Biochemist: What is the target?

Structural biologist: A DUF4376 domain-containing protein from the Rhizobium/Agrobacterium group, possibly just one domain of it. The site is a helical surface mixing aromatic and aliphatic side chains with charged ones, many of them basic.

Biochemist: The target sequence is MTIQSAQYTPDGNISAVIDEAQMIVPDDFGNRHRQMIADWELSGNVISPFAPPVATKAAVDVERDRRIVDGFTFEDVFYQTRAEDRENIAGAKSAATDAIALGALPGDFSWRKLLDPNGPETFAWIAADNSIHPMDAQTVVRFGYAALAHKEAHIFAARQIKNLSPIPADYATNASYWP

The starting design, a 69-residue minibinder, is SFEEELEELEEEIIEAGEEIIDLMIELAENGKTPEEKEEIEKEIGEMIEEFEELIEKFWELDEEEEKEQ

Modelled complex:
């Protein structure tokens, strides 16, 4: 088996060509292909760093969307923001607003029961590290706002980058452009 | 034009976000009655819905502008 090339992906995996077949290899030394790449490195080869796409408006939007999906921190906890997560956060925020109007109080983790008698005894959100975080209705409203603010900040940052002439070649790796 | 519409939406989004923050600060102030807190919480919920709608309009229009370059 001959390793022909290897390059880091933006998510920390390795895009490699092995025996003319392109594959994505986890950066995990338990993986057989990753061990082959490590031997290849010992032979004097280098895994190329991630090379971002050419700086176009479309490429900036791809990076924006990647960063929106990457997650955000709320009250010192990191939460996932895949599209399904964002839909669930928006739905939970709407339900929490309704529950507050029905008398949900701060510290009441069973607030979902005001809307659905089968609701949980403890409403909670699961963080990206799988830790469980109880939230009252008031916290869910603030959480919903934080998720929207994360999205808004990235949309605005991307538009600012796209309005530069030229669009900076380092738009994807220079953290100063992003929230 | 797209540029004018996007600028107007950006201003509306900024204003809505500032109002949400101002309402959250007001909610945290001492001396509010339960009735005053409930009214502020209702206003926060309404402003967050408006904030979300404005962001979606901005995002759609921004992408539409790129298609028509």
């Amino acid at each position: 088996m001959t390793i022909q090339s290897a390059q880091y992906t933006p998510d920390g995996n390795i895009s490699a060509v092995i025996d003319e077949a392109q594959m994505i290899v986890p950066d995990d030394f338990g993986n057989r292909h990753r061990q082959m790449i490590a031997d290849w490195e010992l032979s004097g080869n280098v895994i190329s760093p991630f090379a971002p796409p050419v700086a176009t408006k479309a490429a900036v939007d791809v990076e924006r969307d990647r960063r929106i999906v990457d997650g955000f921190t709320f009250e010192d906890v990191f939460y996932q923001t895949r599209a399904e997560d964002r839909e669930n956060i928006a739905g939970a925020k709407s339900a929490a607003t309704d529950a507050i109007a029905l008398g949900a109080l701060p510290g009441d983790f069973s607030w979902r029961k005001l809307l659905d008698p089968n609701g949980p005894e403890t409403f909670a959100w699961i963080a990206a590290d799988n830790s469980i975080h109880p939230m009252d209705a008031q916290t869910v409203v603030r959480f919903g706002y934080a998720a929207l603010a994360h999205k808004e900040a990235h949309i605005f940052a991307a538009r600012q980058i796209k309005n530069l002439s030229p669009i900076p070649a380092d738009y994807a790796t220079n953290a100063s452009y992003w929230p | 034009s797209f540029e004018e519409e996007l600028e107007e939406l950006e201003e509306e989004i900024i204003e809505a976000g500032e109002e949400i923050i101002d309402l959250m600060i007001e909610l945290a102030e001492n001396g509010k009655t339960p009735e005053e807190k409930e009214e502020i919480e209702k206003e926060i919920g309404e402003m967050i819905e408006e904030f979300e709608e404005l962001i979606e309009k901005f995002w759609e229009l921004d992408e539409e502008e790129e298609k028509e370059q």

How do they meet?

Structural biologist: The binder's first helix lies against target Tyr145, Glu152, Phe156 and Arg159. Its second runs from target Ile100 past Leu148 and Ile155 to Arg64 and Lys162. All structures and outcomes here are computed, not measured. Each variant is built on the best design so far and compared with it.

Biochemist: Would you expect p.Phe58Tyr/p.Glu66Asp to help the binder engage the target?

Structural biologist: No, it should hinder engagement. Tyr58 keeps the phenylalanine's contacts with target Ile155, Phe156 and Arg159 and adds a hydrogen bond to that arginine. Asp66, like the glutamate, pairs with target Lys162 near the like-charged Asp61. These contacts don't explain the decline.

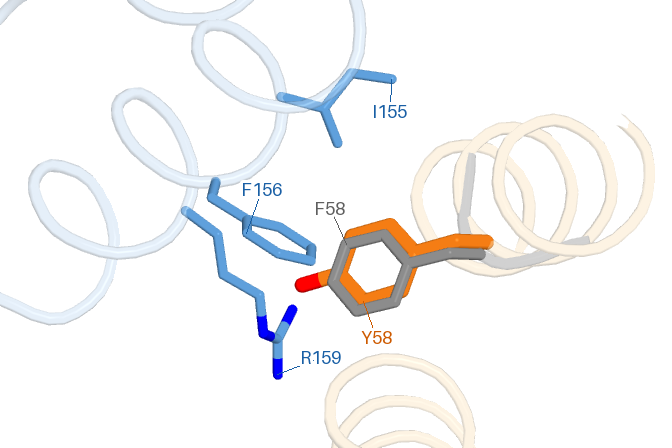
The p.Phe58Tyr substitution beside target Ile155, Phe156 and Arg159, with the old side chain gray, the new one orange and target residues blue. These views use one predicted model apiece and draw its polar contacts as dashes; the description keeps to bonds found in a majority of the models.

Biochemist: Does p.Glu10Tyr/p.Glu66Tyr hurt binding?

Structural biologist: Yes, badly, in the prediction, and no reliable pose emerges. Binder Glu10 normally rests against target Phe156, and Glu66 pairs with target Lys162. Tyrosine adds bulk and removes charge at both places, so either could be responsible.

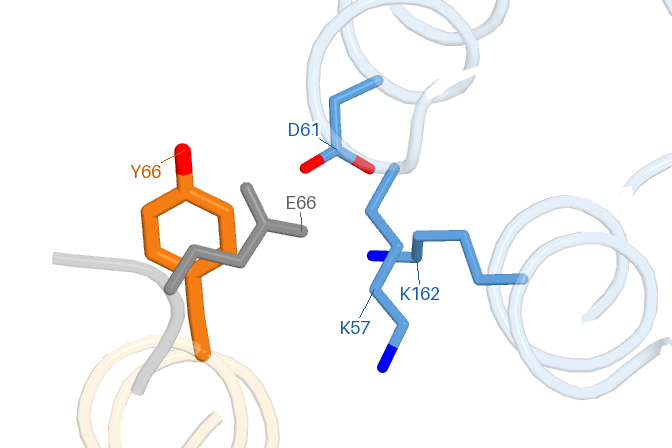
The p.Glu66Tyr substitution with target Lys57, Asp61 and Lys162.

Biochemist: Does p.Glu10Tyr alone hurt or help?

Structural biologist: It is predicted to hurt greatly, again leaving the pose uncertain. So this substitution could account for the previous result by itself. Perhaps a large ring fits poorly where the flexible glutamate lies against target Phe156.

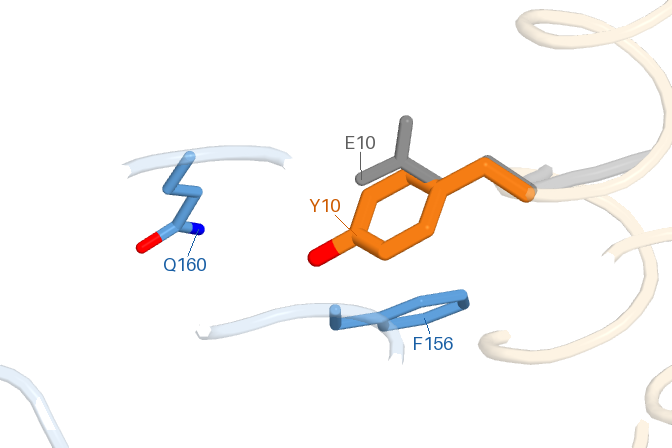
The p.Glu10Tyr variant laid onto the earlier design's pose, with target Phe156 and Gln160.

Biochemist: Up, down or flat after p.Ile13Pro/p.Ile21Lys?

Structural biologist: Predicted binding goes down. Binder Ile13 sits against target Glu152 and Phe156, whereas proline only grazes Phe156 and may distort the first helix. Lys21 largely gives up the isoleucine's contact with target Tyr145. New contacts from binder Ile14 to target Phe156 and binder Met24 to target Arg142 apparently don't compensate.

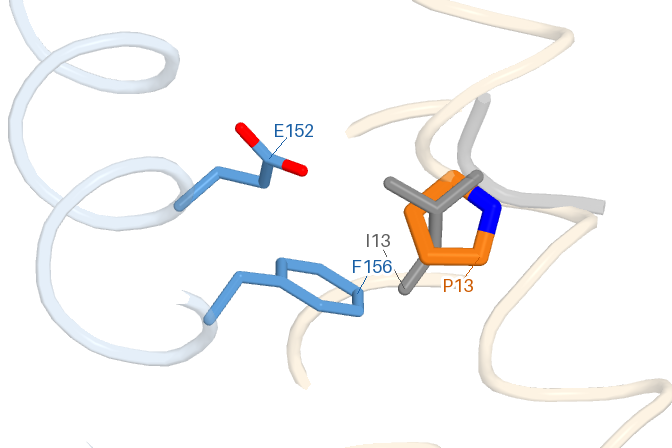
The p.Ile13Pro substitution with target Glu152 and Phe156.

Biochemist: Suppose I say p.Leu6Ala/p.Glu10Asp would impair recognition. True?

Structural biologist: True, the prediction is severe impairment, with no dependable placement of the binder. Both substitutions shorten first-helix side chains, which may leave position 6 short of target Arg159 and position 10 short of target Phe156.

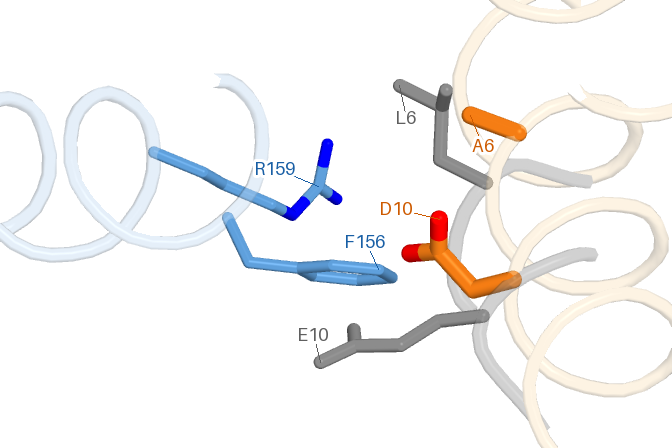
The p.Leu6Ala/p.Glu10Asp substitutions with target Phe156 and Arg159.

Biochemist: Would you expect p.Ile20Tyr/p.Glu52Val to help?

Structural biologist: No, it should hinder engagement greatly, and the modelled pose becomes unreliable. Binder Ile20 normally contacts target Tyr145, and Glu52 contacts target Leu148. Tyrosine might crowd the first spot, and beta-branched valine is a poorer helix former than glutamate, but the effects can't be separated.

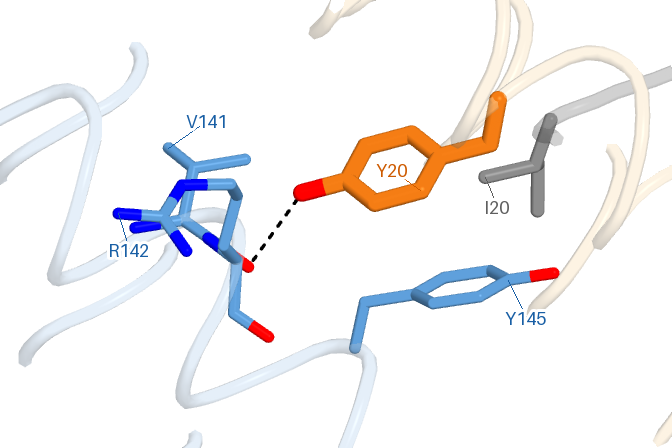
The p.Ile20Tyr substitution with target Val141, Arg142 and Tyr145.

Biochemist: Does p.Phe58Ala hurt binding?

Structural biologist: Yes, the predicted loss is large. The binder's ring spans target Ile155, Phe156 and Arg159, while alanine reaches only Phe156. Contacts also shift farther away, with binder Ile21 leaving target Tyr145 and binder Glu41 hydrogen-bonding to target Gln138. As a lone substitution, this points to Phe58 as an anchor.

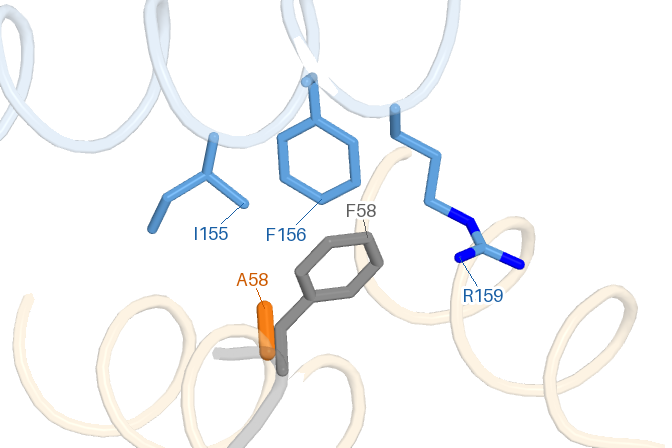
The p.Phe58Ala substitution with target Ile155, Phe156 and Arg159.

Biochemist: Say whether p.Glu49Arg hurts or helps.

Structural biologist: Neither, by the prediction. Binder Glu49 only brushes target Lys93, and arginine finds no lasting partner. Reversing the charge probably costs little because this side chain contributes little here. The starting design remains the best design so far.

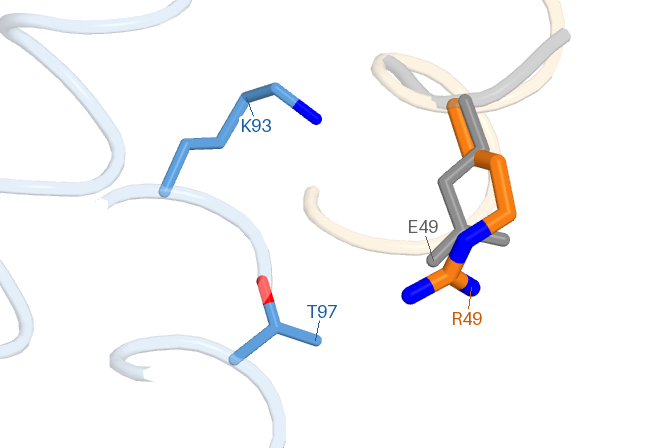
The p.Glu49Arg substitution with target Lys93 and Thr97.

Biochemist: Up, down or flat after p.Glu52Asp/p.Glu63His?

Structural biologist: Sharply down, in the model. Asp52 still touches target Leu148, but His63 loses the glutamate's salt bridge to target Arg64, and binder Trp59 also slips off that arginine. Binder Glu49 gains bonds to target Lys93 and Ser94. Losing hold of Arg64 is a plausible cause, though aspartate may also weaken the helix.

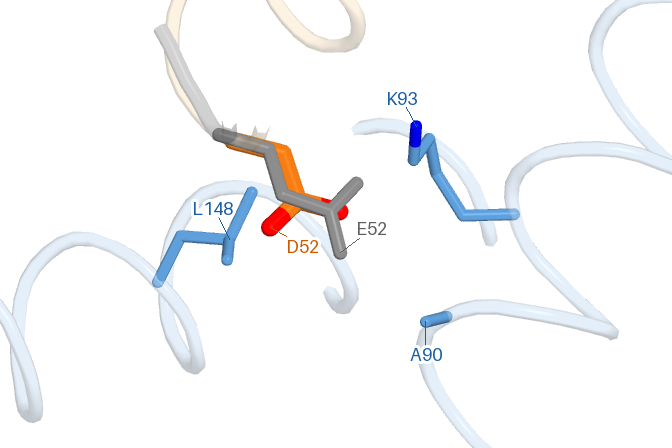
The p.Glu52Asp substitution with target Ala90, Lys93 and Leu148.

Biochemist: Now the claim is that p.Glu38Lys would impair recognition. True?

Structural biologist: Not true; predicted recognition improves, and this becomes the best design so far. Binder Glu38 hardly reaches target Ala101, whereas lysine lies against it and hydrogen-bonds to its backbone, plausibly because an amine can donate to a carbonyl and a carboxylate cannot. Binder Met24 also gains target Arg142, and binder Glu49 pairs with target Lys93.

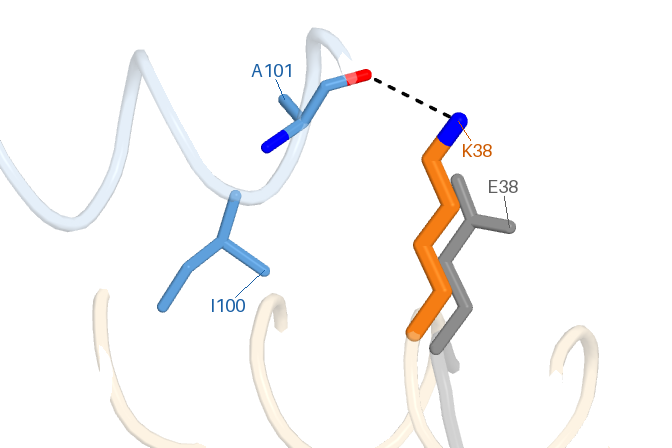
The p.Glu38Lys substitution with target Ile100 and Ala101.

Biochemist: Would you expect p.Glu10Ala/p.Phe58Leu to help?

Structural biologist: No, it should hinder engagement considerably. Ala10 still meets target Phe156. Leu58 keeps target Ile155 and Phe156 but misses Arg159, which binder Phe2 now touches, and binder Ile21 and Met24 come off target Tyr145. This fits a need for the ring at 58, although the shorter side chain at 10 may contribute.

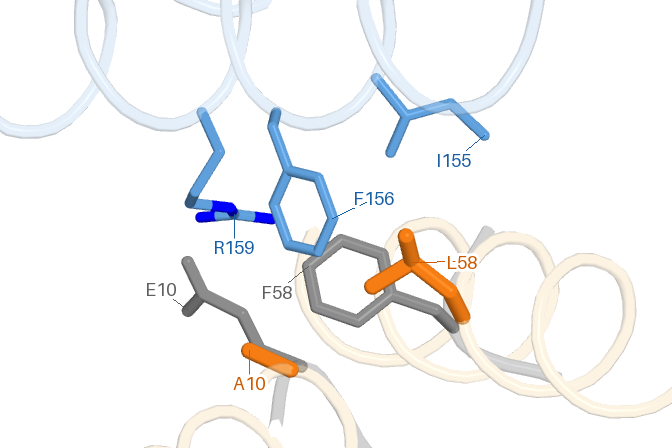
The p.Glu10Ala/p.Phe58Leu substitutions with target Ile155, Phe156 and Arg159.

Biochemist: Does p.Met24Leu/p.Gly45Thr hurt binding?

Structural biologist: Yes, it is predicted to. Binder Met24 spans target Arg142 and Tyr145, but leucine keeps only Arg142. Thr45 contacts target Thr97 and Val141, where glycine made little contact. Binder Ile21 also loses Tyr145, and binder Glu49 its salt bridge. The added bulk at 45 may nudge the binder away, or methionine's reach may be missed.

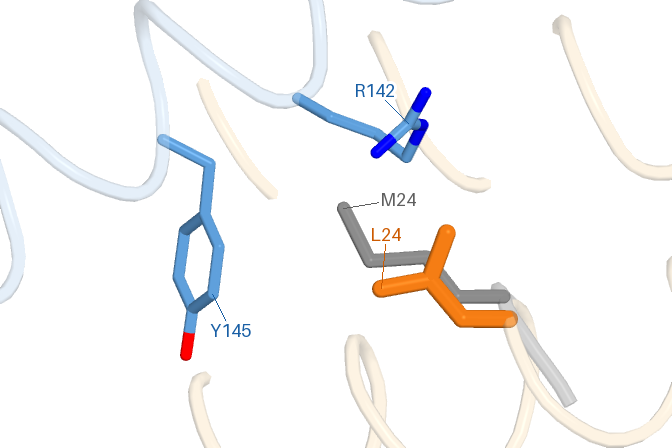
The p.Met24Leu substitution with target Arg142 and Tyr145.

Biochemist: Say whether p.Gly17Lys/p.Phe51Tyr hurts or helps.

Structural biologist: It helps in the prediction, and joins Lys38 in the best design so far. Binder Gly17 scarcely touches target Tyr145, while lysine lies along that ring and forms a salt bridge with target Glu152. Tyr51 retains the phenylalanine's contacts with target Tyr145, Leu148, Ala149 and Glu152, adding a hydrogen bond to the last. Both suit that carboxylate, so neither gets sole credit. Elsewhere, binder Glu52 pairs with target Lys93, while binder Ile21 and Met24 lose target Tyr145 and Arg142, respectively.

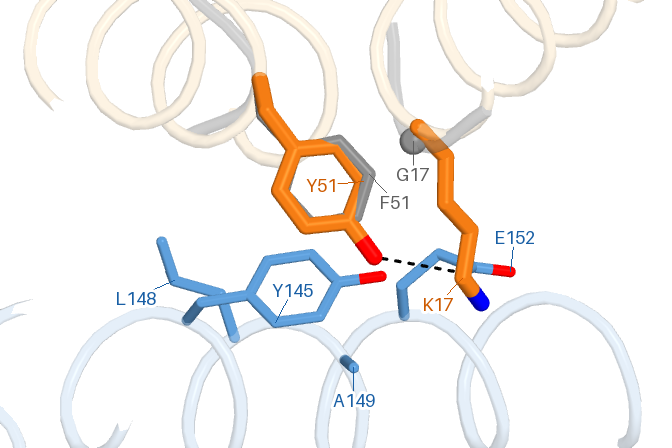
The p.Gly17Lys/p.Phe51Tyr substitutions with target Tyr145, Leu148, Ala149 and Glu152.

Biochemist: Up, down or flat after p.Lys38Ile/p.Glu41Gln?

Structural biologist: Flat, as modelled, so neither is kept. Ile38 loses the backbone hydrogen bond to target Ala101 and only skims that residue and Ile100. Gln41 stays on target Ile100 but lets go of Gln138. Those bonds thus look dispensable, and the earlier gain at 38 may owe something to simply removing glutamate.

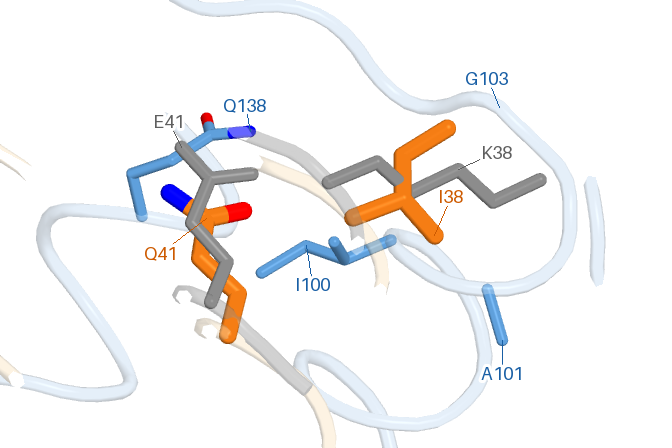
The p.Lys38Ile/p.Glu41Gln substitutions with target Ile100, Ala101, Gly103 and Gln138.

Biochemist: Is it true that p.Leu6Trp would impair recognition?

Structural biologist: True, according to the prediction. Tryptophan rests on target Arg159 as leucine does, and binder Glu10 gains a salt bridge there. But binder Ile13 loses target Phe156, Lys17 loses target Tyr145, and Glu41 loses target Ile100. The larger ring may shift the binder's seating.

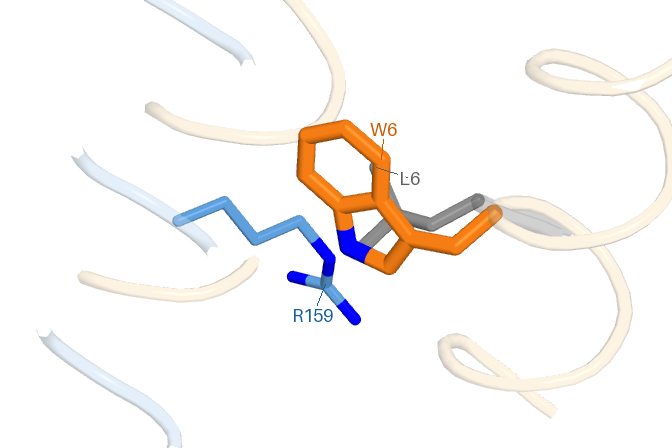
The p.Leu6Trp substitution with target Arg159.

Biochemist: Would you expect p.Ile20Leu/p.Tyr51Arg to help?

Structural biologist: No, it should hinder engagement. Leu20 preserves the contact with target Tyr145. Arg51 forms a salt bridge with target Glu152 but abandons the tyrosine's packing against Tyr145, Leu148 and Ala149, and binder Lys17 loses its hold on Tyr145 and Glu152. Despite some gains elsewhere, a charge seems a poor trade for that ring.

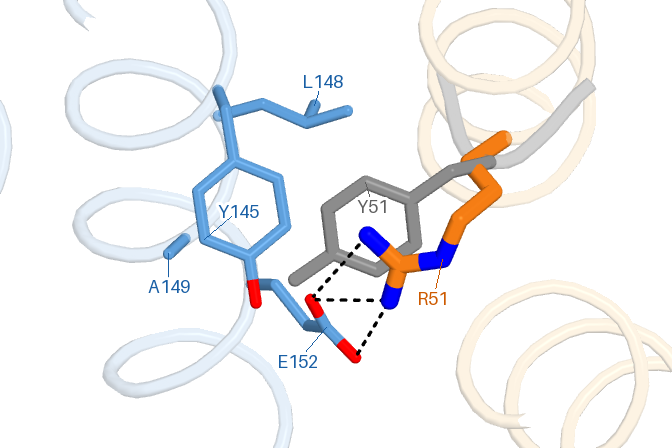
The p.Tyr51Arg substitution with target Tyr145, Leu148, Ala149 and Glu152.

Biochemist: Does p.Leu6Glu/p.Ile48Gln hurt binding?

Structural biologist: Yes, heavily, in the model. Glu6 swaps packing on target Arg159 for a salt bridge. Gln48 keeps the isoleucine's contacts with target Lys93 and Tyr145 and hydrogen-bonds to the backbone of target Val141. However, binder Ile13, Lys17 and Tyr51 lose packing around target Tyr145, Ala149 and Glu152. Polar groups pay to shed water, so the new bonds may not repay the lost hydrophobic surface.

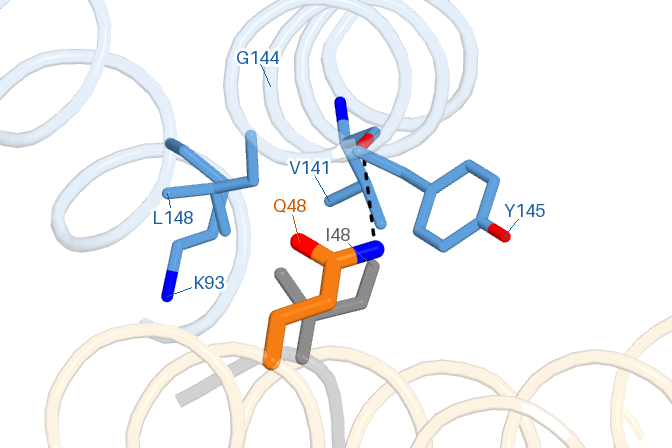
The p.Ile48Gln substitution with target Lys93, Val141, Gly144, Tyr145 and Leu148.

Biochemist: Say whether p.Glu49Asp/p.Glu52Ala hurts or helps.

Structural biologist: It is predicted to help, and both are kept. Asp49, replacing a glutamate with only glancing contact, takes over the salt bridge to target Lys93 from binder Glu52. Ala52 still touches target Leu148, and the backbone of binder Gly45 now hydrogen-bonds to Lys93. Small, helix-friendly alanine may allow a snugger fit, though neither substitution appears alone.

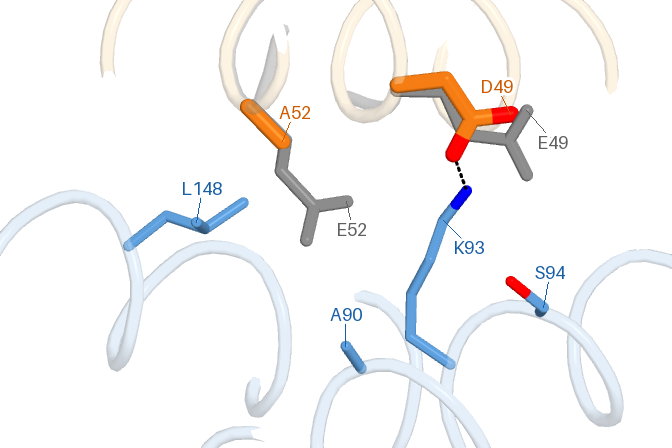
The p.Glu49Asp/p.Glu52Ala substitutions with target Ala90, Lys93, Ser94 and Leu148.

Biochemist: Which design is best overall?

Structural biologist: That one, carrying p.Gly17Lys/p.Glu38Lys/p.Glu49Asp/p.Phe51Tyr/p.Glu52Ala. It is predicted to be far better than the start, with a confidently modelled interface. Its sequence is SFEEELEELEEEIIEAKEEIIDLMIELAENGKTPEEKKEIEKEIGEMIDEYAELIEKFWELDEEEEKEQ

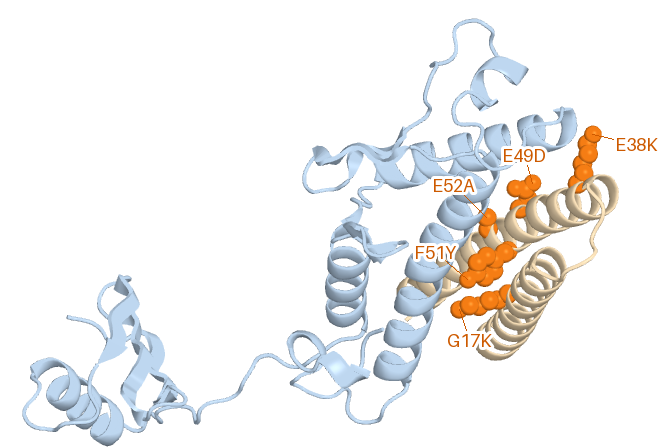
The whole final complex, with the target pale blue, the binder pale orange and the side chains that differ from the start as orange spheres.

Biochemist: So what does this target want from a binder?

Structural biologist: The predictions favor an aromatic and aliphatic core. The clearest case is binder Phe58, across target Ile155, Phe156 and Arg159. Binder Tyr51 covers target Tyr145, Leu148 and Ala149, supported by Ile13, Ile20, Met24, Ile48, Ile55 and Trp59. Near the start of the first helix, they favor keeping Leu6 and Glu10.

Around that core, they favor complementary polar groups: binder Lys17 and the Tyr51 hydroxyl for target Glu152, Asp49 with a small Ala52 near target Lys93, and lysine over glutamate at binder position 38. The binder's acidic residues 56, 62, 63, 65 and 66 meet target Lys151, Arg64, Arg159 and Lys162.

Lone substitutions argue against alanine at binder position 58 and large rings at 6 or 10. Paired ones, less decisively, argue against proline in the first helix, polar replacements for Ile48, arginine at 51 and losing the acid at 63. An extra hydrogen bond or salt bridge tends to be a poor bargain in these predictions when it costs packing.